# Nanobody substitutions against a Listeria phosphotyrosine protein phosphatase I domain-containing protein

Target sequence: MNILLICTGNTCRSPMAEGILRKARPDVFVRSRGLSAKEGAPLSAEAERILRDEGLLFSHEAHQLRQEDLAWADKIFVMTAAQLALLRSIFPVEEKKFALISLEGKDIFDPFSGGEVEYRLAFDALRTAIYERFL

Starting nanobody, numbered sequentially along the chain: QVQLQESGGGLVQPGGSLRLSCAASGSISGLIFMGWYRQPPGKQREWVATIFSNGFIEYADSVKGRFAISRDNAKNTVYLQMNDLKPEDTAVYYCNAASDTEESWGQGTQVTVSS

A model of the two together, with the target as the first chain:
């Protein structure tokens, strides 16, 4: 099963989610992409630190979402309701593949401008959401 | 909050051109994308084009090759160049913009394509 995870920059939320999911479900194939990524950008320092401390670090560079990623994916998970609405409008063929990562329907807030606390909160929210959905 | 103001609509003959503008103001630093939707008479609003903050662009199939979206970052303004207009392009055109958590809409500008 092919899982695509989308956030805005592909340096914080979606790579953290990818690390969590790879560990929780080693039987699935996971990619993460950004809606507005700087191609090749590294993980944010805080995301890298959390992933390292949790034993979840992997080789990652930011990549822009492309049509071929949508075709590859069986299921596509996004962080916020605004992202979900946009993607369903733009990619109507793939509409049924899209869902919020949170089963409760809650947005996973962008920690980008925050510090260690904000990144920890986002990571914990992603871990909870992924465990509820995939375990 | 983000405020959006459309302009450039009007009456045009089939095969003609119009250029729509959408100026953004307010709390614009967090915007991920800006774009255009349209609502034809008696129909639901439909997506037309989107430009992302990193410069990536997507179009609806019905307008590819005829419409071009562009952005002037200095003016925080997005444009929709509409060429080879057809009667089925008649609609109210809405600008939209979104951040990670919030979506904003303009009031709309009427485009009428009629002989």
């Amino acid at each position: 099963m092919n899982i695509l995870l989308i956030c805005t920059g592909n340096t914080c939320r979606s790579p953290m989610a990818e690390g969590i999911l790879r560990k929780a479900r080693p039987d699935v194939f996971v990619r993460s992409r950004g809606l507005s990524a700087k191609e090749g950008a590294p993980l944010s320092a805080e995301a890298e630190r959390i992933l390292r401390d949790e034993g979840l670090l992997f080789s990652h560079e930011a990549h822009q979402l492309r049509q071929e990623d949508l075709a590859w994916a069986d299921k596509i998970f996004v962080m916020t309701a605004a992202q979900l609405a946009l993607l369903r409008s733009i990619f109507p063929v793939e509409e049924k593949k899209f869902a919020l990562i949170s089963l409760e329907g809650k947005d996973i807030f962008d920690p980008f401008s925050g510090g260690e606390v904000e990144y920890r909160l986002a990571f914990d929210a992603l871990r909870t959401a992924i465990y509820e959905r995939f375990l | 909050q983000v405020q959006l103001q459309e302009s450039g609509g009007g009456l045009v003959q089939p095969g003609g051109s119009l250029r729509l503008s959408c100026a953004a103001s307010g709390s614009i630093s967090g915007l991920i994308f800006m774009g255009w939707y349209r609502q034809p008479p008696g129909k639901q609003r439909e997506w037309v084009a989107t430009i992302f903050s990193n410069g990536f662009i997507e179009y609806a199939d019905s307008v590819k090759g005829r419409f071009a979206i562009s952005r002037d970052n200095a003016k925080n303004t997005v444009y929709l160049q509409m060429n080879d207009l057809k009667p089925e392009d008649t609609a109210v055109y809405y600008c939209n913009a979104a951040s990670d958590t919030e979506e904003s809409w303009g009031q709309g500008t009427q485009v009428t394509v009629s002989s």

All structures and effects here come from computational prediction, and no binding has been measured.

## CDR2 and CDR3 polar contacts

What does N54G+D100N do to the starting nanobody?

Result: It is predicted to destabilize the complex greatly. The binder's N54 hydrogen-bonds to target S36, A37 and Q64, while its D100 forms a salt bridge with target R13 and hydrogen-bonds to T80 and Q83. The mutant has no reliable pose, so the damage cannot be apportioned.

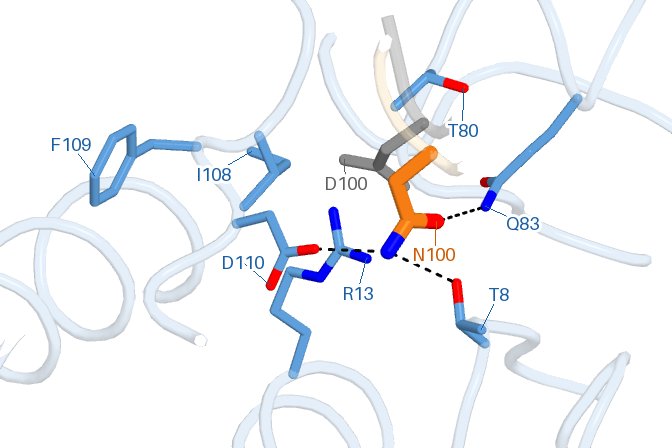
D100N near target R13, T80 and Q83, with the old side chain gray, the new one orange and target residues blue. In every panel, a dashed line is a polar contact in that particular model; some don't hold up in repeat predictions, and the text doesn't count them.

## CDR1 beside target L86

What follows from F33S?

Result: The modelled interaction gets much stronger, and this becomes the working design. F33 packs against target L86, which serine only grazes. Binder F52 also loses L86, while D100 gains a hydrogen bond to target T8. Removing the ring may let the nanobody settle more comfortably.

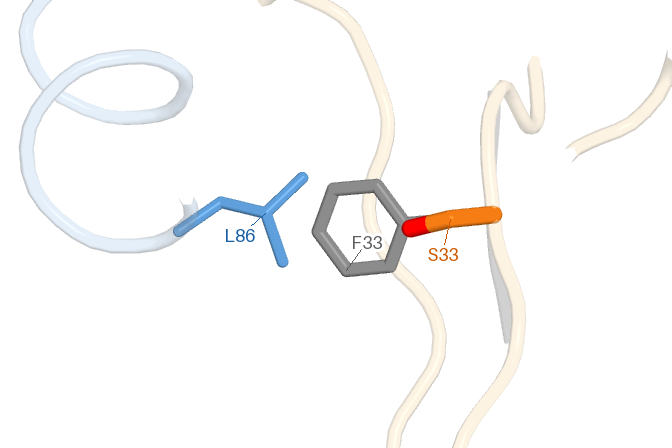
F33S beside target L86.

## Across the CDR loops

How does F56Y+I57L in CDR2 fare?

Result: The modelled interaction is essentially unchanged, and neither substitution is kept. Both rings lie against target Q64 and R66, and neither residue at 57 makes a lasting target contact.

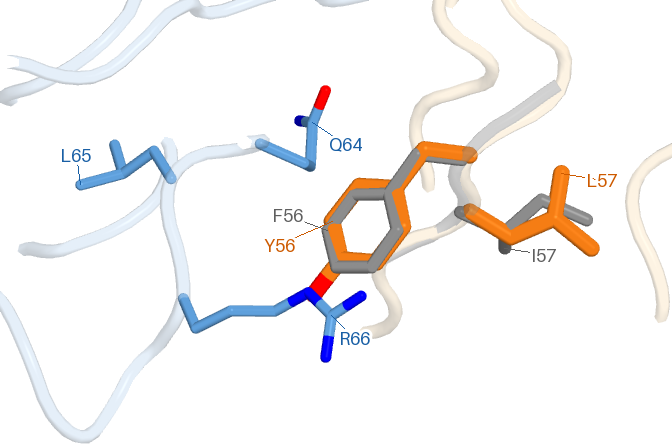
F56Y+I57L near target Q64, L65 and R66.

What if F56Y joins two CDR3 substitutions, as F56Y+E102R+E103I?

Result: This is predicted to stabilize the complex and becomes the working design. Y56 keeps the same partners, and R102, like the glutamate, only brushes target A82. I103 packs against target A82, A85 and L86, where E103 made little contact. A nonpolar side chain plausibly suits this helix face, though no substitution is isolated.

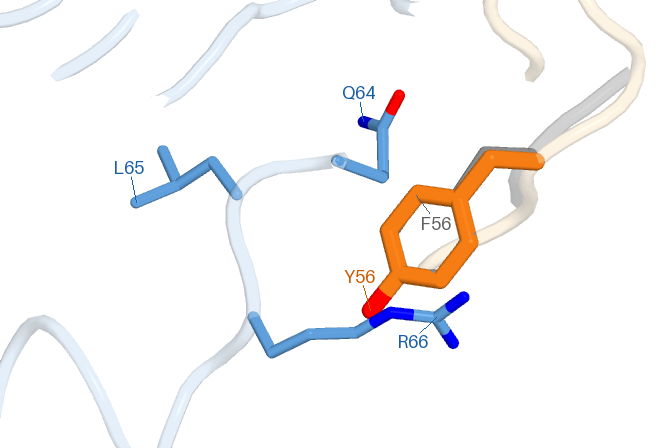
F56Y beside target Q64, L65 and R66.

What comes of I32H+T50W+T101F, one substitution in each CDR?

Result: The modelled interaction gets much weaker, with no dependable pose. In the working design, I32 rests on target T8 and L35, T50 rests on I90, and T101 skims A82. Polar histidine or the added bulk could disrupt the fit, but the cause is unresolved.

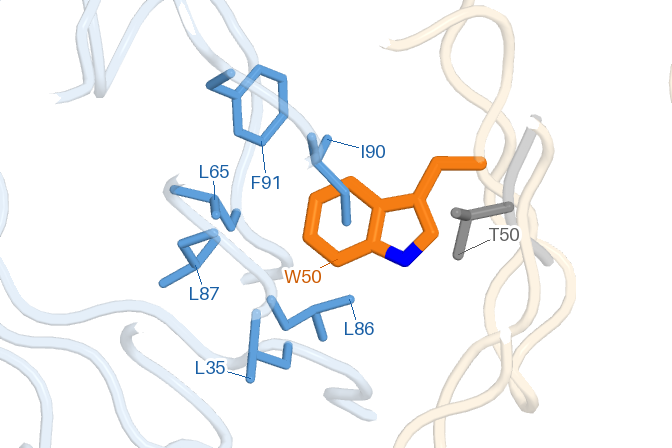
T50W among target L35, L86, I90 and F91.

What does D100N do alone?

Result: It is predicted to destabilize the complex. Asparagine hydrogen-bonds to target T8, R13, Q83 and D110 and keeps the backbone bond to T80, but it cannot form the R13 salt bridge. That charge pair appears to outweigh any repulsion between D100 and the target's nearby D110.

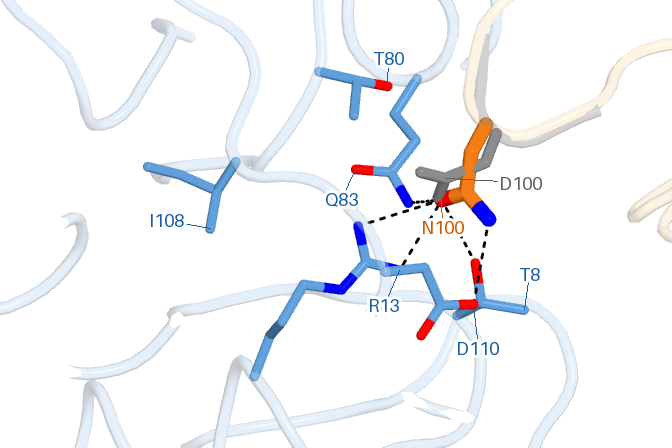
D100N among target T8, R13, T80, Q83 and D110.

How does Y56S+T101F compare with the working design?

Result: A much weaker interaction is predicted. Serine hardly reaches target Q64 and loses R66, both of which the tyrosine ring covers. F101 touches target A82 as lightly as threonine does. Lost ring packing is a likely cause, although F101 may contribute.

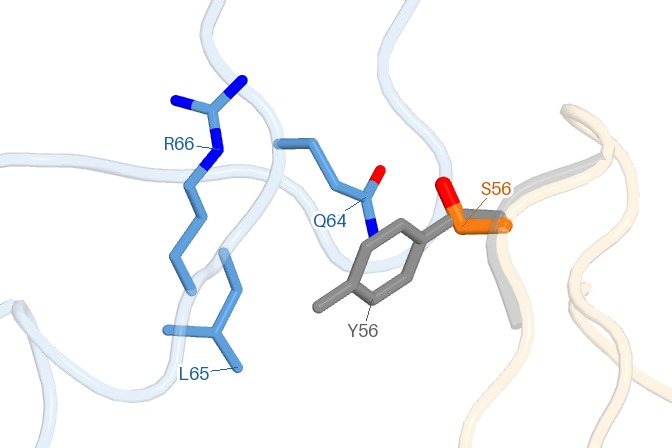
Y56S beside target Q64, L65 and R66.

What is the effect of Y56H+D100Y+R102A?

Result: The complex is predicted to be greatly destabilized, and its pose is uncertain. The mutant shrinks the ring that lies on target Q64 and R66, replaces R13's charged partner with a bulky neutral residue, and trims a side chain near A82. Their separate effects are unknown.

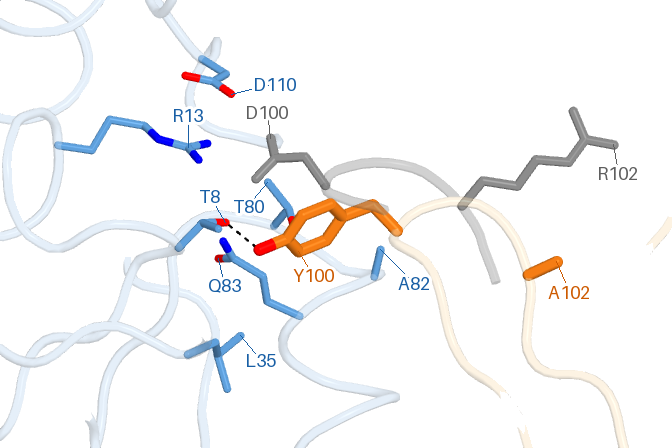
D100Y+R102A near target R13, T80, A82 and Q83.

And Y56N+D100I+R102E, at the same positions?

Result: Again the modelled interaction gets much weaker, without a trustworthy pose. Asparagine has no ring to lay on target Q64 and R66, isoleucine cannot pair with R13, and E102 restores the starting residue near A82. The first two losses are plausible explanations.

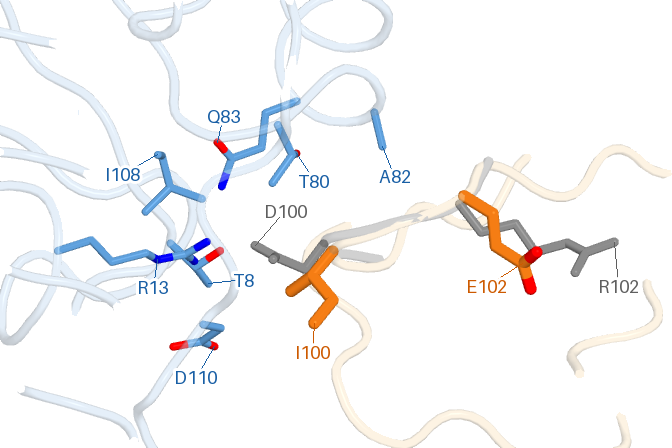
D100I+R102E near target R13, T80, A82 and Q83, with the mutant laid onto the earlier design's pose.

## Along the target helix and neighboring loops

What happens with E58L+A98V, in CDR2 and CDR3?

Result: The modelled interaction gets stronger, making this the working design. L58 gives up glutamate's hydrogen bond to target Q67 but still packs against F91, an aromatic neighbor that probably prefers a nonpolar partner. V98 contacts target L86, as alanine does, while binder I103 loses A85 and L86. The pair alone does not show which substitution helps.

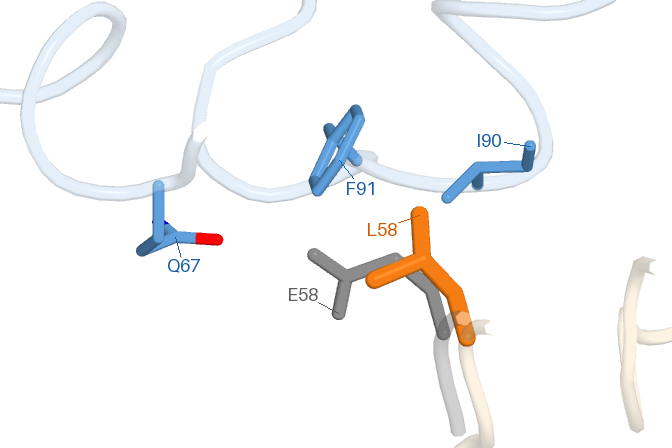
E58L near target Q67, I90 and F91.

What does S33A do in CDR1?

Result: The predicted stability stays about level, and S33 is retained. Both residues make only glancing contact with target L86, suggesting that small size matters more than the hydroxyl.

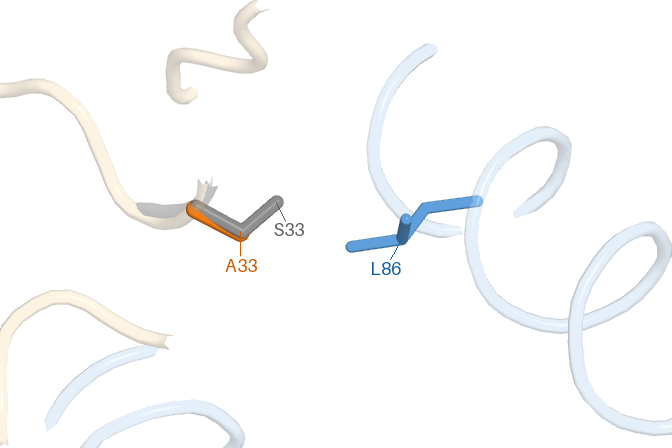
S33A beside target L86.

How does D100T+I103R in CDR3 turn out?

Result: The modelled interaction gets weaker. T100 hydrogen-bonds to target R13 and, through its backbone, to T80, but the salt bridge and Q83 bond disappear. R103 packs against target A85 as well as A82, and framework Y37 loses its hydrogen bond to target S89. The result fits a need for negative charge at 100, though R103 may share responsibility.

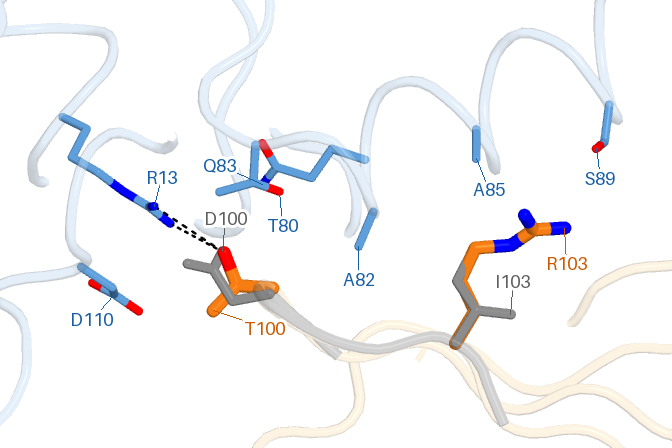
D100T+I103R near target R13, T80, A82, Q83 and A85.

What if L58E restores the glutamate while V98 stays?

Result: The reversal is predicted to destabilize the complex. E58 touches target I90 as well as F91, and V98 gains A82, yet the extra contact does not compensate. Leucine therefore helps in this background, probably because a charge sits poorly against these hydrophobic residues.

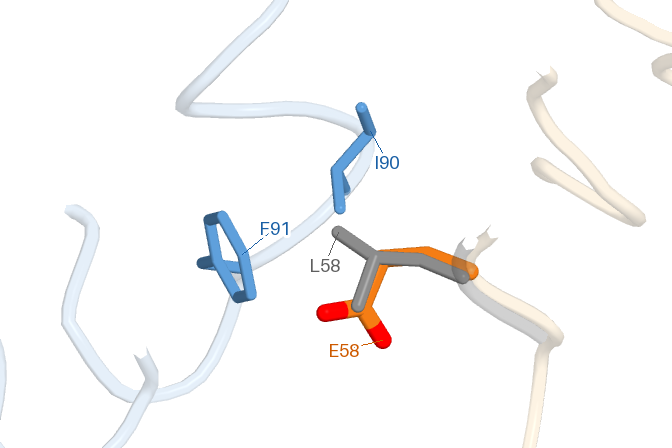
L58E beside target I90 and F91.

What does S53R+N54R do to CDR2?

Result: A weaker modelled interaction follows. R53 loses serine's hydrogen bond to target S36 and only brushes T8 and S36. R54 keeps the backbone bond to S36 and lies against A37 and K38, but loses the bonds to A37 and Q64. Long, positive side chains seem poorly suited to this close polar fit beside a lysine.

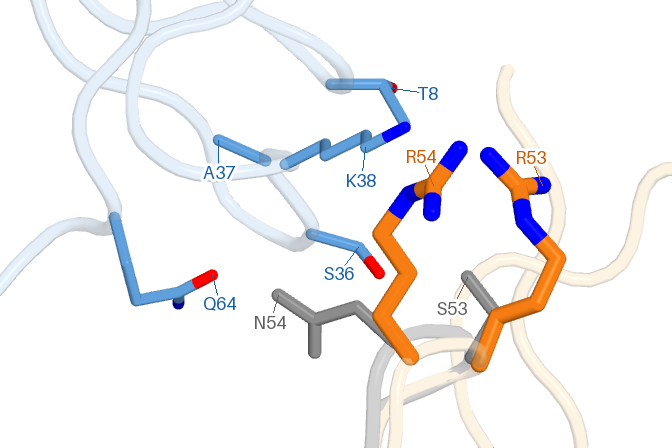
S53R+N54R near target S36, A37, K38 and Q64.

What is the outcome of S33Y?

Result: The modelled interaction gets far weaker. Tyrosine packs against target L86, but binder V98 loses that residue and binder I32 loses target L35. As with the original phenylalanine, a ring here appears to crowd the interface.

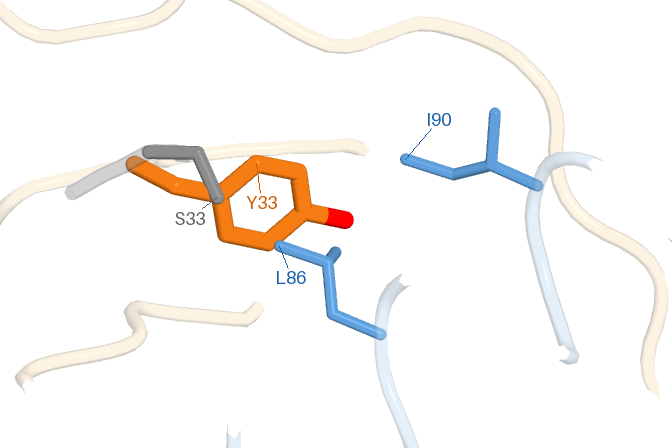
S33Y near target L86 and I90.

What about L58D?

Result: It is predicted to destabilize the complex. Leucine's packing on target F91 gives way to faint contact with I90 and F91. Like glutamate, aspartate probably suffers from bringing a charge to a nonpolar patch.

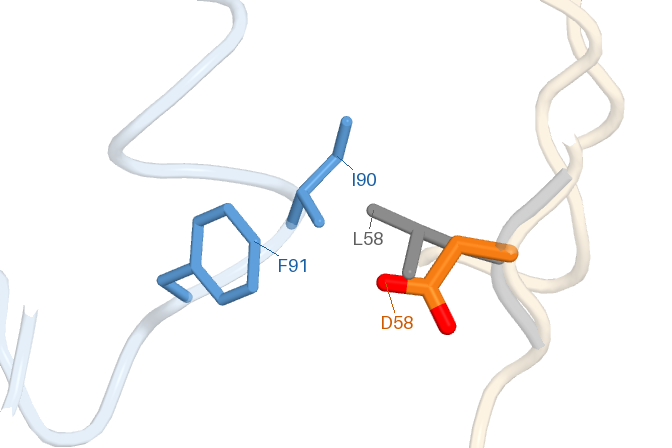
L58D beside target I90 and F91.

## What this target wants from a binder

The best design carries F33S+F56Y+E58L+A98V+E102R+E103I. It has a confidently modelled interface and is predicted to form a much more stable complex than the starting nanobody.

Final sequence: QVQLQESGGGLVQPGGSLRLSCAASGSISGLISMGWYRQPPGKQREWVATIFSNGYILYADSVKGRFAISRDNAKNTVYLQMNDLKPEDTAVYYCNAVSDTRISWGQGTQVTVSS

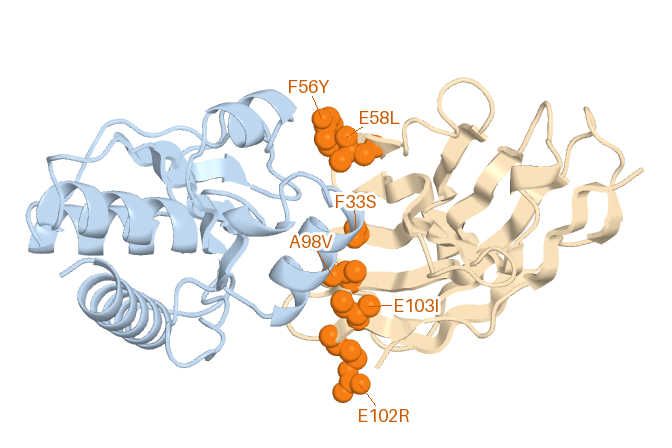
The final complex, with the target pale blue, the binder pale orange and side chains that differ from the start as orange spheres.

The predictions most clearly favor three features, each supported by single substitutions: aspartate at binder position 100 to pair with target R13, a small serine or alanine at 33 beside target L86, and leucine at 58 against target F91.

Combined substitutions suggest keeping the short, polar S53 and N54 for hydrogen bonds to target S36, A37 and Q64, and phenylalanine or tyrosine at 56 over target Q64 and R66. The nonpolar V98 and I103 meet target L86 and A82, though their individual value, like that of R102, is unresolved.

The binder's I32 and F52 cover target L35, T50 meets I90, and framework Y37 and W47 hold the helix around S89 and I90. None of these is tested alone.

The predictions argue against aromatic rings at 33, acidic residues at 58, paired arginines at 53 and 54, and loss of the charge at 100. Added contacts do not necessarily help when they crowd a neighbor or bring unsuitable chemistry.